# Designing a minibinder against mitomycin resistance protein

The target is a bacterial mitomycin resistance protein, or possibly one domain of it.

Target sequence: MRKHQRYIQGVVVRLTDIPNVGKRVARDLEIIGIKDPEMLKGKDPLDLYERVCTETRVKQDACLLDVFMAVVDYVNGAPARPWWYYTPERKRSYQLLDET

The starting design is a helical minibinder of 84 residues.

Starting sequence: SPEEVIEERIRRIQEEMREAMARLIARHPENEEVRAMHRFAEDRIRDIEQASPRKRELTAENELSLIYLEEFLEAIREAARRLQ

Predicted complex (target, then binder):
């Protein structure tokens, strides 16, 4: 029995098992040292976004922050929601991303 | 040019988003999910239209934006199939 299955709703053992995480997002998480879903508990979505921008040296689309908000919520126990559910909260909380 | 190809694809997807959202809203005008999707679509189209003009740096950023636009367009189509 693998430990990762006990930490997240359902059987989520790989990054790509997390809702909203495909191969590209999983690669971005791996680039910043996040290798499994348990490592996302308690993380700050903005910090994850900024680290990906820094490591790739590319300003990522602001929707990637929406994805990280959804992903962190999910691993902390919230229902799975699509990433565009988070866009209004992102715009209220982090408006400067849209202008830079 | 690569920039023109990406811009053309973005424009086409925005048109498809508008058409797909119009049909979805016409069938489900008070559905909360559909209304949230419509607001996102309008805001995203406005954001892209108001972002402009540093195209060389924007090639990479435009490719990233295209990924999210394609994902959202598919989400509209999936909602249309699910809600009928």
């Amino acid at each position: 029995m693998r430990k990762h299955q006990r930490y997240i709703q359902g059987v989520v053992v790989r990054l790509t098992d997390i809702p909203n995480v495909g191969k590209r997002v999983a690669r971005d998480l791996e680039i910043i040292g996040i290798k499994d879903p348990e490592m996302l508990k308690g993380k700050d979505p903005l910090d994850l976004y900024e680290r990906v921008c820094t490591e790739t040296r590319v300003k990522q689309d602001a929707c990637l922050l929406d994805v990280f908000m959804a992903v962190v919520d999910y691993v902390n126990g919230a229902p799975a929601r699509p990433w565009w559910y988070y866009t209004p909260e992102r715009k209220r909380s982090y408006q400067l991303l849209d202008e830079t | 040019s690569p920039e023109e190809v990406i811009e053309e694809r973005i424009r086409r997807i925005q048109e498809e988003m508008r058409e797909a959202m119009a049909r979805l809203i016409a069938r489900h005008p008070e559905n909360e999910e559909v209304r949230a999707m419509h607001r996102f679509a309008e805001d995203r189209i406005r954001d892209i239209e108001q972002a402009s003009p540093r195209k060389r740096e924007l090639t990479a950023e435009n490719e990233l934006s295209l990924i999210y636009l394609e994902e959202f367009l598919e989400a509209i189509r999936e909602a249309a199939r699910r809600l009928q």

The target's site combines aromatic side chains (Trp83, Trp84, Tyr85) with charged ones (Arg24, Asp61, Lys91). All structures and changes in binding described here are computed, not measured. Substitutions are always in the binder, and each candidate is compared with the baseline, the best design so far.

## Arg44Gly + Asp47Thr

Problem: Arg44 and Asp47 form salt bridges with target Asp61 and Lys91, respectively. What happens with glycine and threonine?

Solution: Computed binding goes down sharply, and no reliable pose emerges. Both bridging charges are gone, and glycine may also weaken the helix. The starting design remains the baseline.

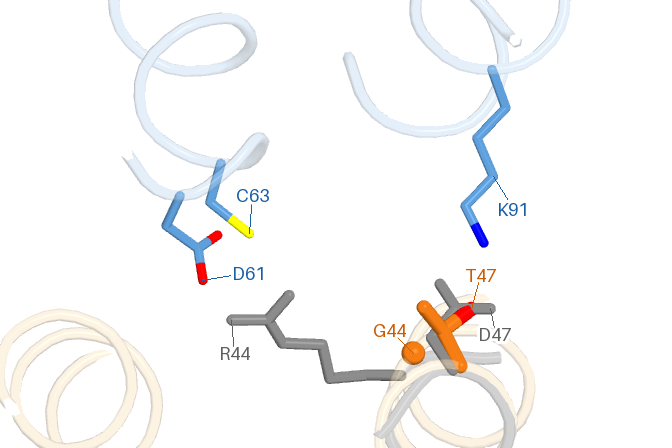
Arg44Gly + Asp47Thr overlaid on the baseline pose near target Asp61 and Lys91, with old side chains gray, new ones orange and target residues blue. Each close-up shows one of several predicted models, with close polar atoms joined by dashes; the discussion ignores those that don't recur across predictions.

## Ala60Glu + Ser65Ile

Problem: Ala60 grazes target Val58, while Ser65 hydrogen-bonds to target Asp61. How do larger side chains fare?

Solution: The pair is expected to enhance affinity and becomes the baseline. Glu60 packs against target Val58, while Ile65 only brushes target Asp61. Added packing may outweigh the lost hydrogen bond.

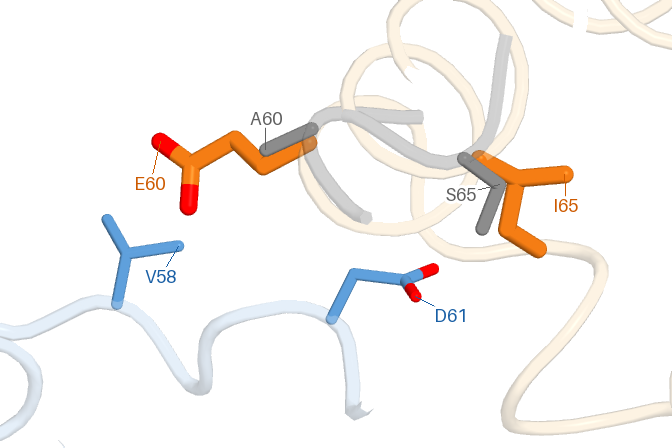
Ala60Glu + Ser65Ile with target Val58 and Asp61.

## Ala36Arg + Asn62Leu

Problem: Ala36 rests on target Tyr85, and Asn62 has no stable contact. What do arginine and leucine bring?

Solution: A predicted gain, so both are carried forward. Arg36 still meets target Tyr85, and Leu62 has no lasting partner. Arginine may cover more of the ring, or leucine may stabilize its helix.

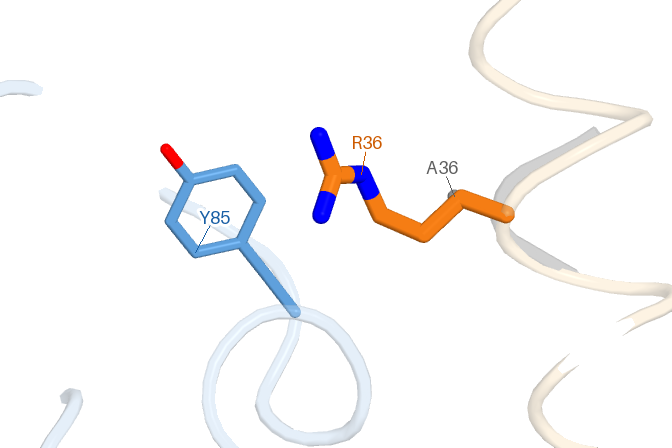
Ala36Arg with target Tyr85.

## Arg36Leu + Ala51Thr

Problem: Arg36 lies against target Tyr85, and loop residue Ala51 skims target Thr100. Do leucine and threonine alter binding?

Solution: Computed binding is about level, so the baseline stays. Leu36 touches target Trp84 and Tyr85, while Thr51 makes no stable contact. Position 36 apparently does not need a charge.

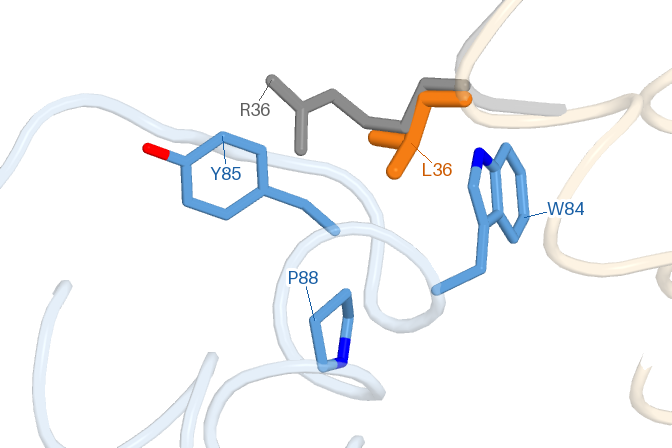
Arg36Leu with target Trp84, Tyr85 and Pro88.

## Arg44Glu + Glu60Ile

Problem: Arg44 pairs with target Asp61 and touches target Cys63, while Glu60 meets target Val58. What follows a charge reversal plus an isoleucine?

Solution: The candidate ranks far worse, lacks a dependable pose and is dropped. Glu44 would plausibly repel target Asp61, though Ile60 may contribute.

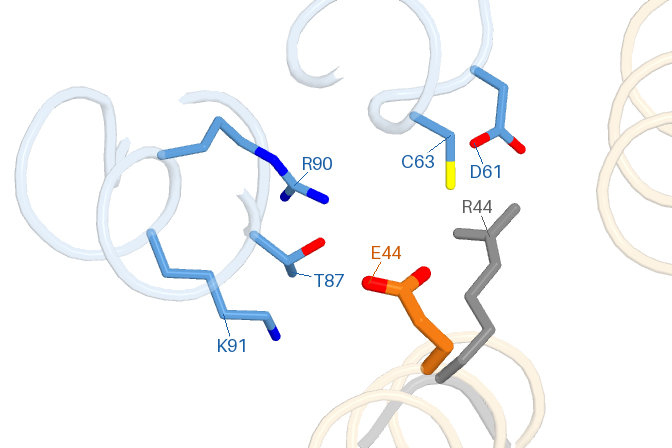
Arg44Glu overlaid on the baseline pose near target Asp61 and Cys63.

## Phe40Met + Ala75Val

Problem: Phe40 nestles among target Cys63, Trp83, Trp84 and Thr87, and Ala75 also touches that Trp84. How do other hydrophobic residues fit?

Solution: The predicted loss is large, with no trustworthy pose, and neither is kept. Methionine lacks the flat ring, and branched valine may crowd the tryptophan.

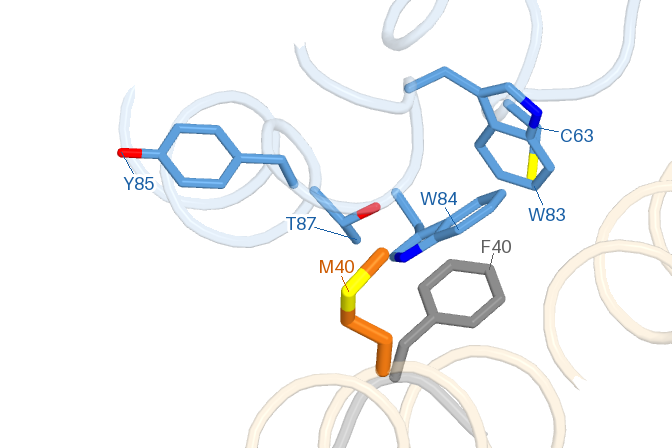
Phe40Met overlaid on the baseline pose near target Cys63, Trp83, Trp84 and Thr87.

## Ile65Met + Phe72Tyr

Problem: Ile65 lightly contacts target Asp61, and Phe72 packs against target Trp84. What do methionine and an added hydroxyl do?

Solution: They are expected to reduce affinity greatly and are rejected. No convincing pose shows why, though burying the hydroxyl could be costly.

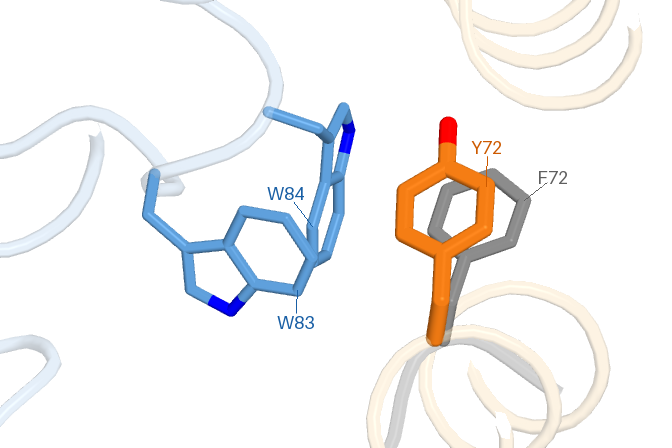
Phe72Tyr overlaid on the baseline pose near target Trp83 and Trp84.

## Glu60Met + Ala75Leu

Problem: Glu60 sits against target Val58, and Ala75 against target Trp84. What is the effect of more hydrophobic bulk?

Solution: Computed binding goes down steeply, and the baseline holds. The binder shifts, Met60 loses contact, and Leu75 only grazes target Trp84. As with valine, position 75 may lack room, although Glu60 is also gone.

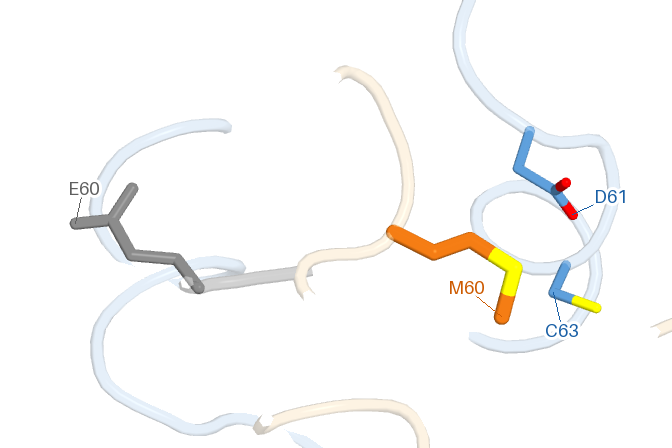
Glu60Met near target Asp61 and Cys63, with the old binder overlaid on the new pose.

## Phe40Tyr + Glu71Gln

Problem: Phe40 touches target Cys63, Trp83, Trp84 and Thr87, while Glu71 now just brushes that Trp83. How do close relatives compare?

Solution: They rank worse and are set aside. Gln71 hydrogen-bonds to target Trp83, but Tyr40 loses target Cys63. The hydroxyl may fit this pocket poorly.

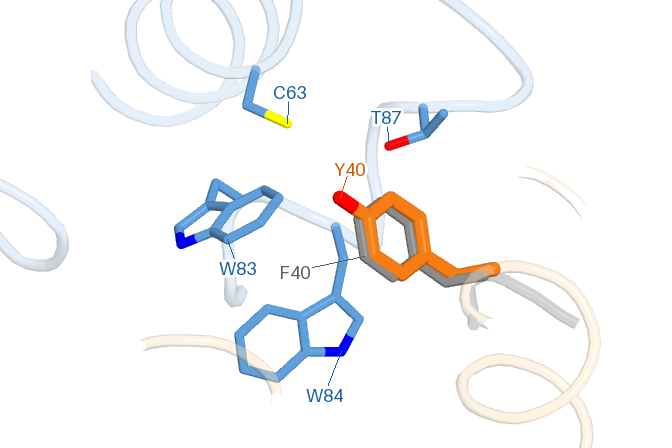
Phe40Tyr with target Cys63, Trp83, Trp84 and Thr87.

## Asp47Tyr + Ile67Glu

Problem: Asp47 bridges to target Lys91, and Ile67 leans on target Arg24. What if the acid moves from one position to the other?

Solution: A predicted loss leaves the baseline in place. Tyr47 hydrogen-bonds to target Asp98 and packs against target Glu99. Glu67 bridges to target Arg24, and binder Asp43 takes over target Lys91. These exposed contacts may not repay those replaced.

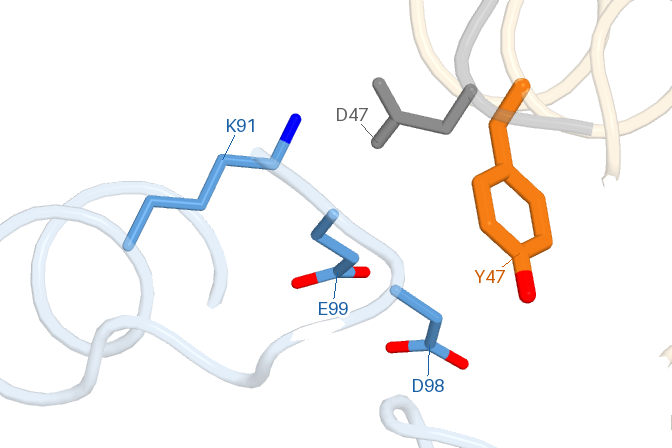
Asp47Tyr with target Lys91, Asp98 and Glu99.

## Arg39Asp + Thr59Val

Problem: Neither Arg39 nor Thr59 has a stable target contact. Does replacing them matter?

Solution: Predicted affinity is essentially unchanged, and neither is adopted. Both new residues also lack lasting contacts, which probably explains the tolerance.

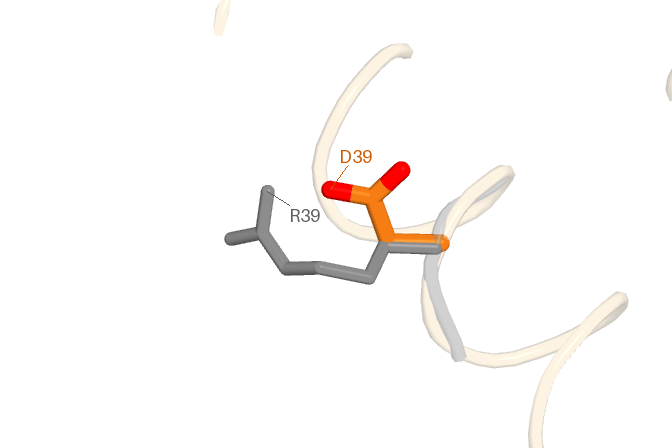
Arg39Asp, with no target residue close enough to draw.

## Ile67Val + Tyr68His

Problem: Ile67 meets target Arg24, while Tyr68 spans target Asp61, Cys63, Leu64 and Trp83. How do smaller residues perform?

Solution: Computed binding goes down, so the baseline stands. In a shifted pose, binder Val67 loses contact, His68 touches only target Val67 and Trp83, and Arg36 leaves target Tyr85. Glu60 gains salt bridges to target Arg24 and Arg27, apparently too little to offset the lost packing.

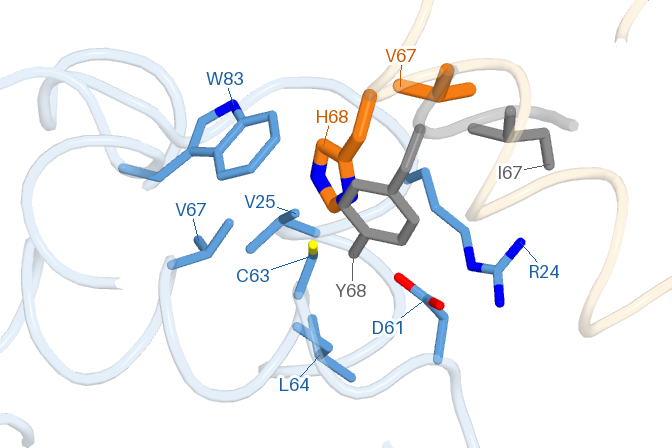
Ile67Val + Tyr68His with target Arg24, Asp61, Cys63, Leu64, Val67 and Trp83.

## Ala51Gln + Lys55His

Problem: Ala51 and Lys55 both skim target Thr100. What changes with glutamine and histidine?

Solution: The candidate ranks about the same and is not retained. Gln51 has no stable partner, and His55 brushes target Lys59. Such faint contacts probably contribute little.

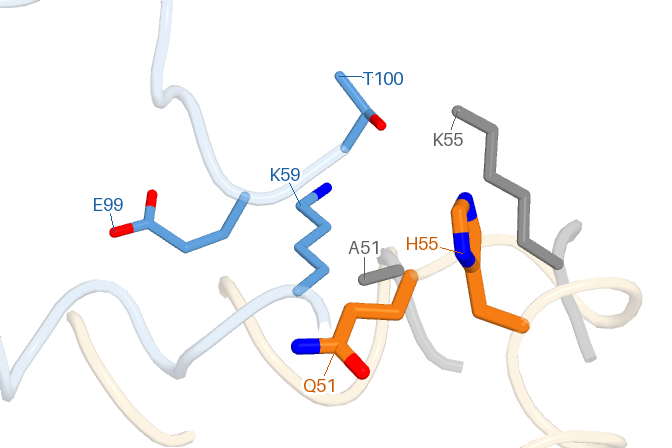
Ala51Gln + Lys55His near target Lys59, Glu99 and Thr100, with the old binder overlaid on the new pose.

## Phe40Leu + Leu64Asn

Problem: Phe40 occupies the pocket beside target Trp83 and Trp84, and binder Leu64 packs against target Gln60. How do leucine and asparagine serve?

Solution: The result is a large predicted loss, and both are discarded. Asn64 hydrogen-bonds to target Arg24 and Gln60. Leu40 touches target Trp84 and Pro88 but loses target Cys63, Trp83 and Thr87, suggesting an underfilled pocket.

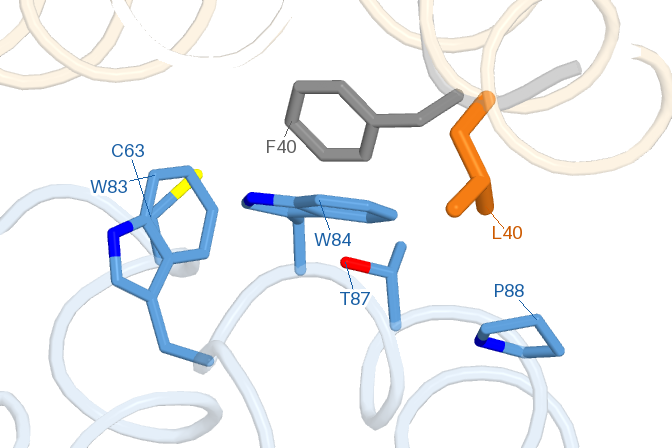
Phe40Leu with target Cys63, Trp83, Trp84, Thr87 and Pro88.

## Asp43Ser + Thr59Val

Problem: Asp43 and Thr59 make no persistent target contacts. What comes of removing their charge and hydroxyl, respectively?

Solution: Computed binding goes up, giving a new baseline. Ser43 grazes target Lys91, Val59 still lacks a partner, Lys55 hydrogen-bonds to target Thr100, and Asp47 now meets target Glu99 despite their like charges. Thr59Val made little difference alongside Arg39Asp, which hints at Ser43, perhaps through less crowding of negative charge.

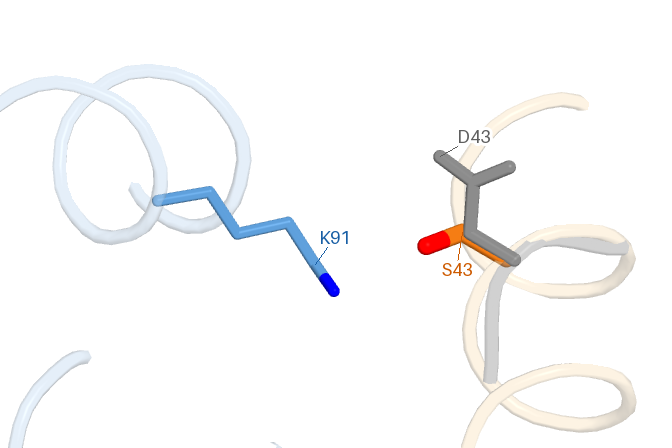
Asp43Ser with target Lys91.

## Ile65Glu + Glu71Ser

Problem: Ile65 now packs against target Thr100, and Glu71 hydrogen-bonds to and rests on target Trp83. What do glutamate and serine offer?

Solution: They are expected to reduce affinity and are not kept. Glu65 lies near target Asp61, probably repelling it, and short Ser71 scarcely reaches target Trp83. Phe72 gains contact with that tryptophan, but Arg44 loses target Cys63.

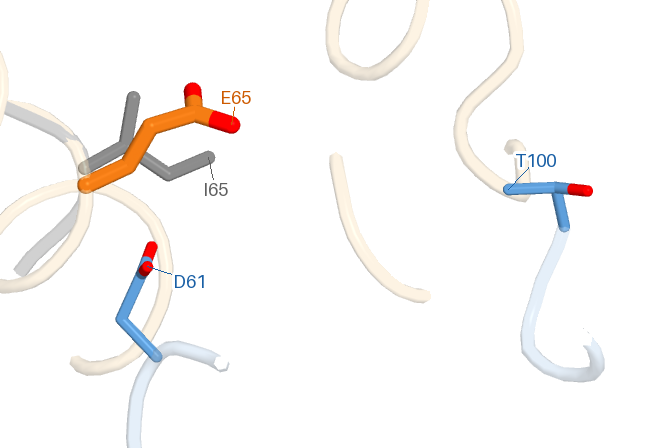
Ile65Glu with target Asp61 and Thr100.

## Asp47Val + Ile65Val

Problem: Asp47 bridges to target Lys91 beside target Glu99, and Ile65 meets target Thr100. How do two valines fare?

Solution: The candidate ranks far worse, without a credible pose, and is rejected. Losing the salt bridge probably outweighs any relief from repulsion, though the shorter Val65 may also matter.

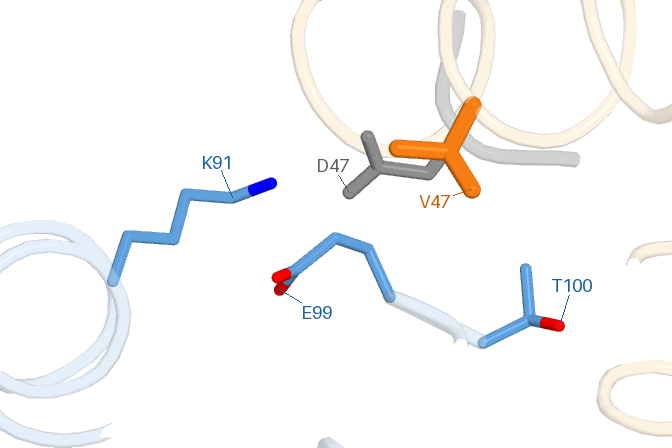
Asp47Val overlaid on the baseline pose near target Lys91, Glu99 and Thr100.

## What this target wants

The best design carries Ala36Arg + Asp43Ser + Thr59Val + Ala60Glu + Asn62Leu + Ser65Ile. It ranks far better than the start, with a confidently predicted interface.

Final sequence: SPEEVIEERIRRIQEEMREAMARLIARHPENEEVRRMHRFAESRIRDIEQASPRKRELVEELELILIYLEEFLEAIREAARRLQ

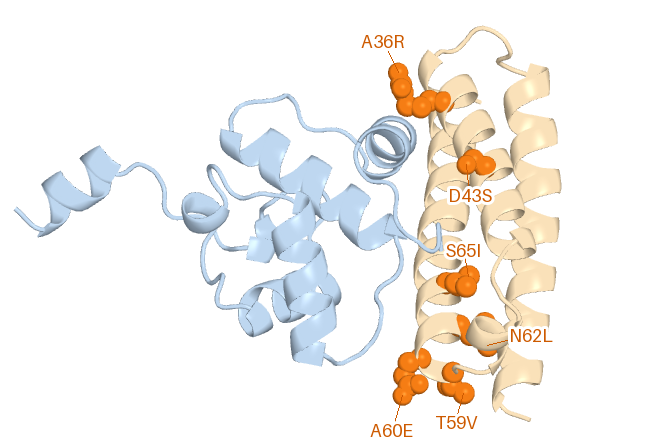
The final complex, with the target pale blue, the binder pale orange and side chains that differ from the start as orange spheres.

Substitutions come in pairs, so single-position preferences are inferences. The predictions favor an aromatic core of binder Phe40, Tyr68 and Phe72 around target Cys63, Trp83 and Trp84. Beside it, they favor a small Ala75 and a Glu71 long enough to reach target Trp83.

They also favor two salt bridges, from Arg44 to target Asp61 and from Asp47 to target Lys91. Around these, binder Glu60, Leu64, Ile65 and Ile67 supply packing, position 36 accepts arginine or leucine, and neutral serine appears to suit position 43.

The predictions argue against shrinking the core rings or adding hydroxyls to the phenylalanines, enlarging Ala75, removing either bridging charge, and placing an acid near target Asp61. New polar contacts elsewhere do not rescue the candidates that disturb these features.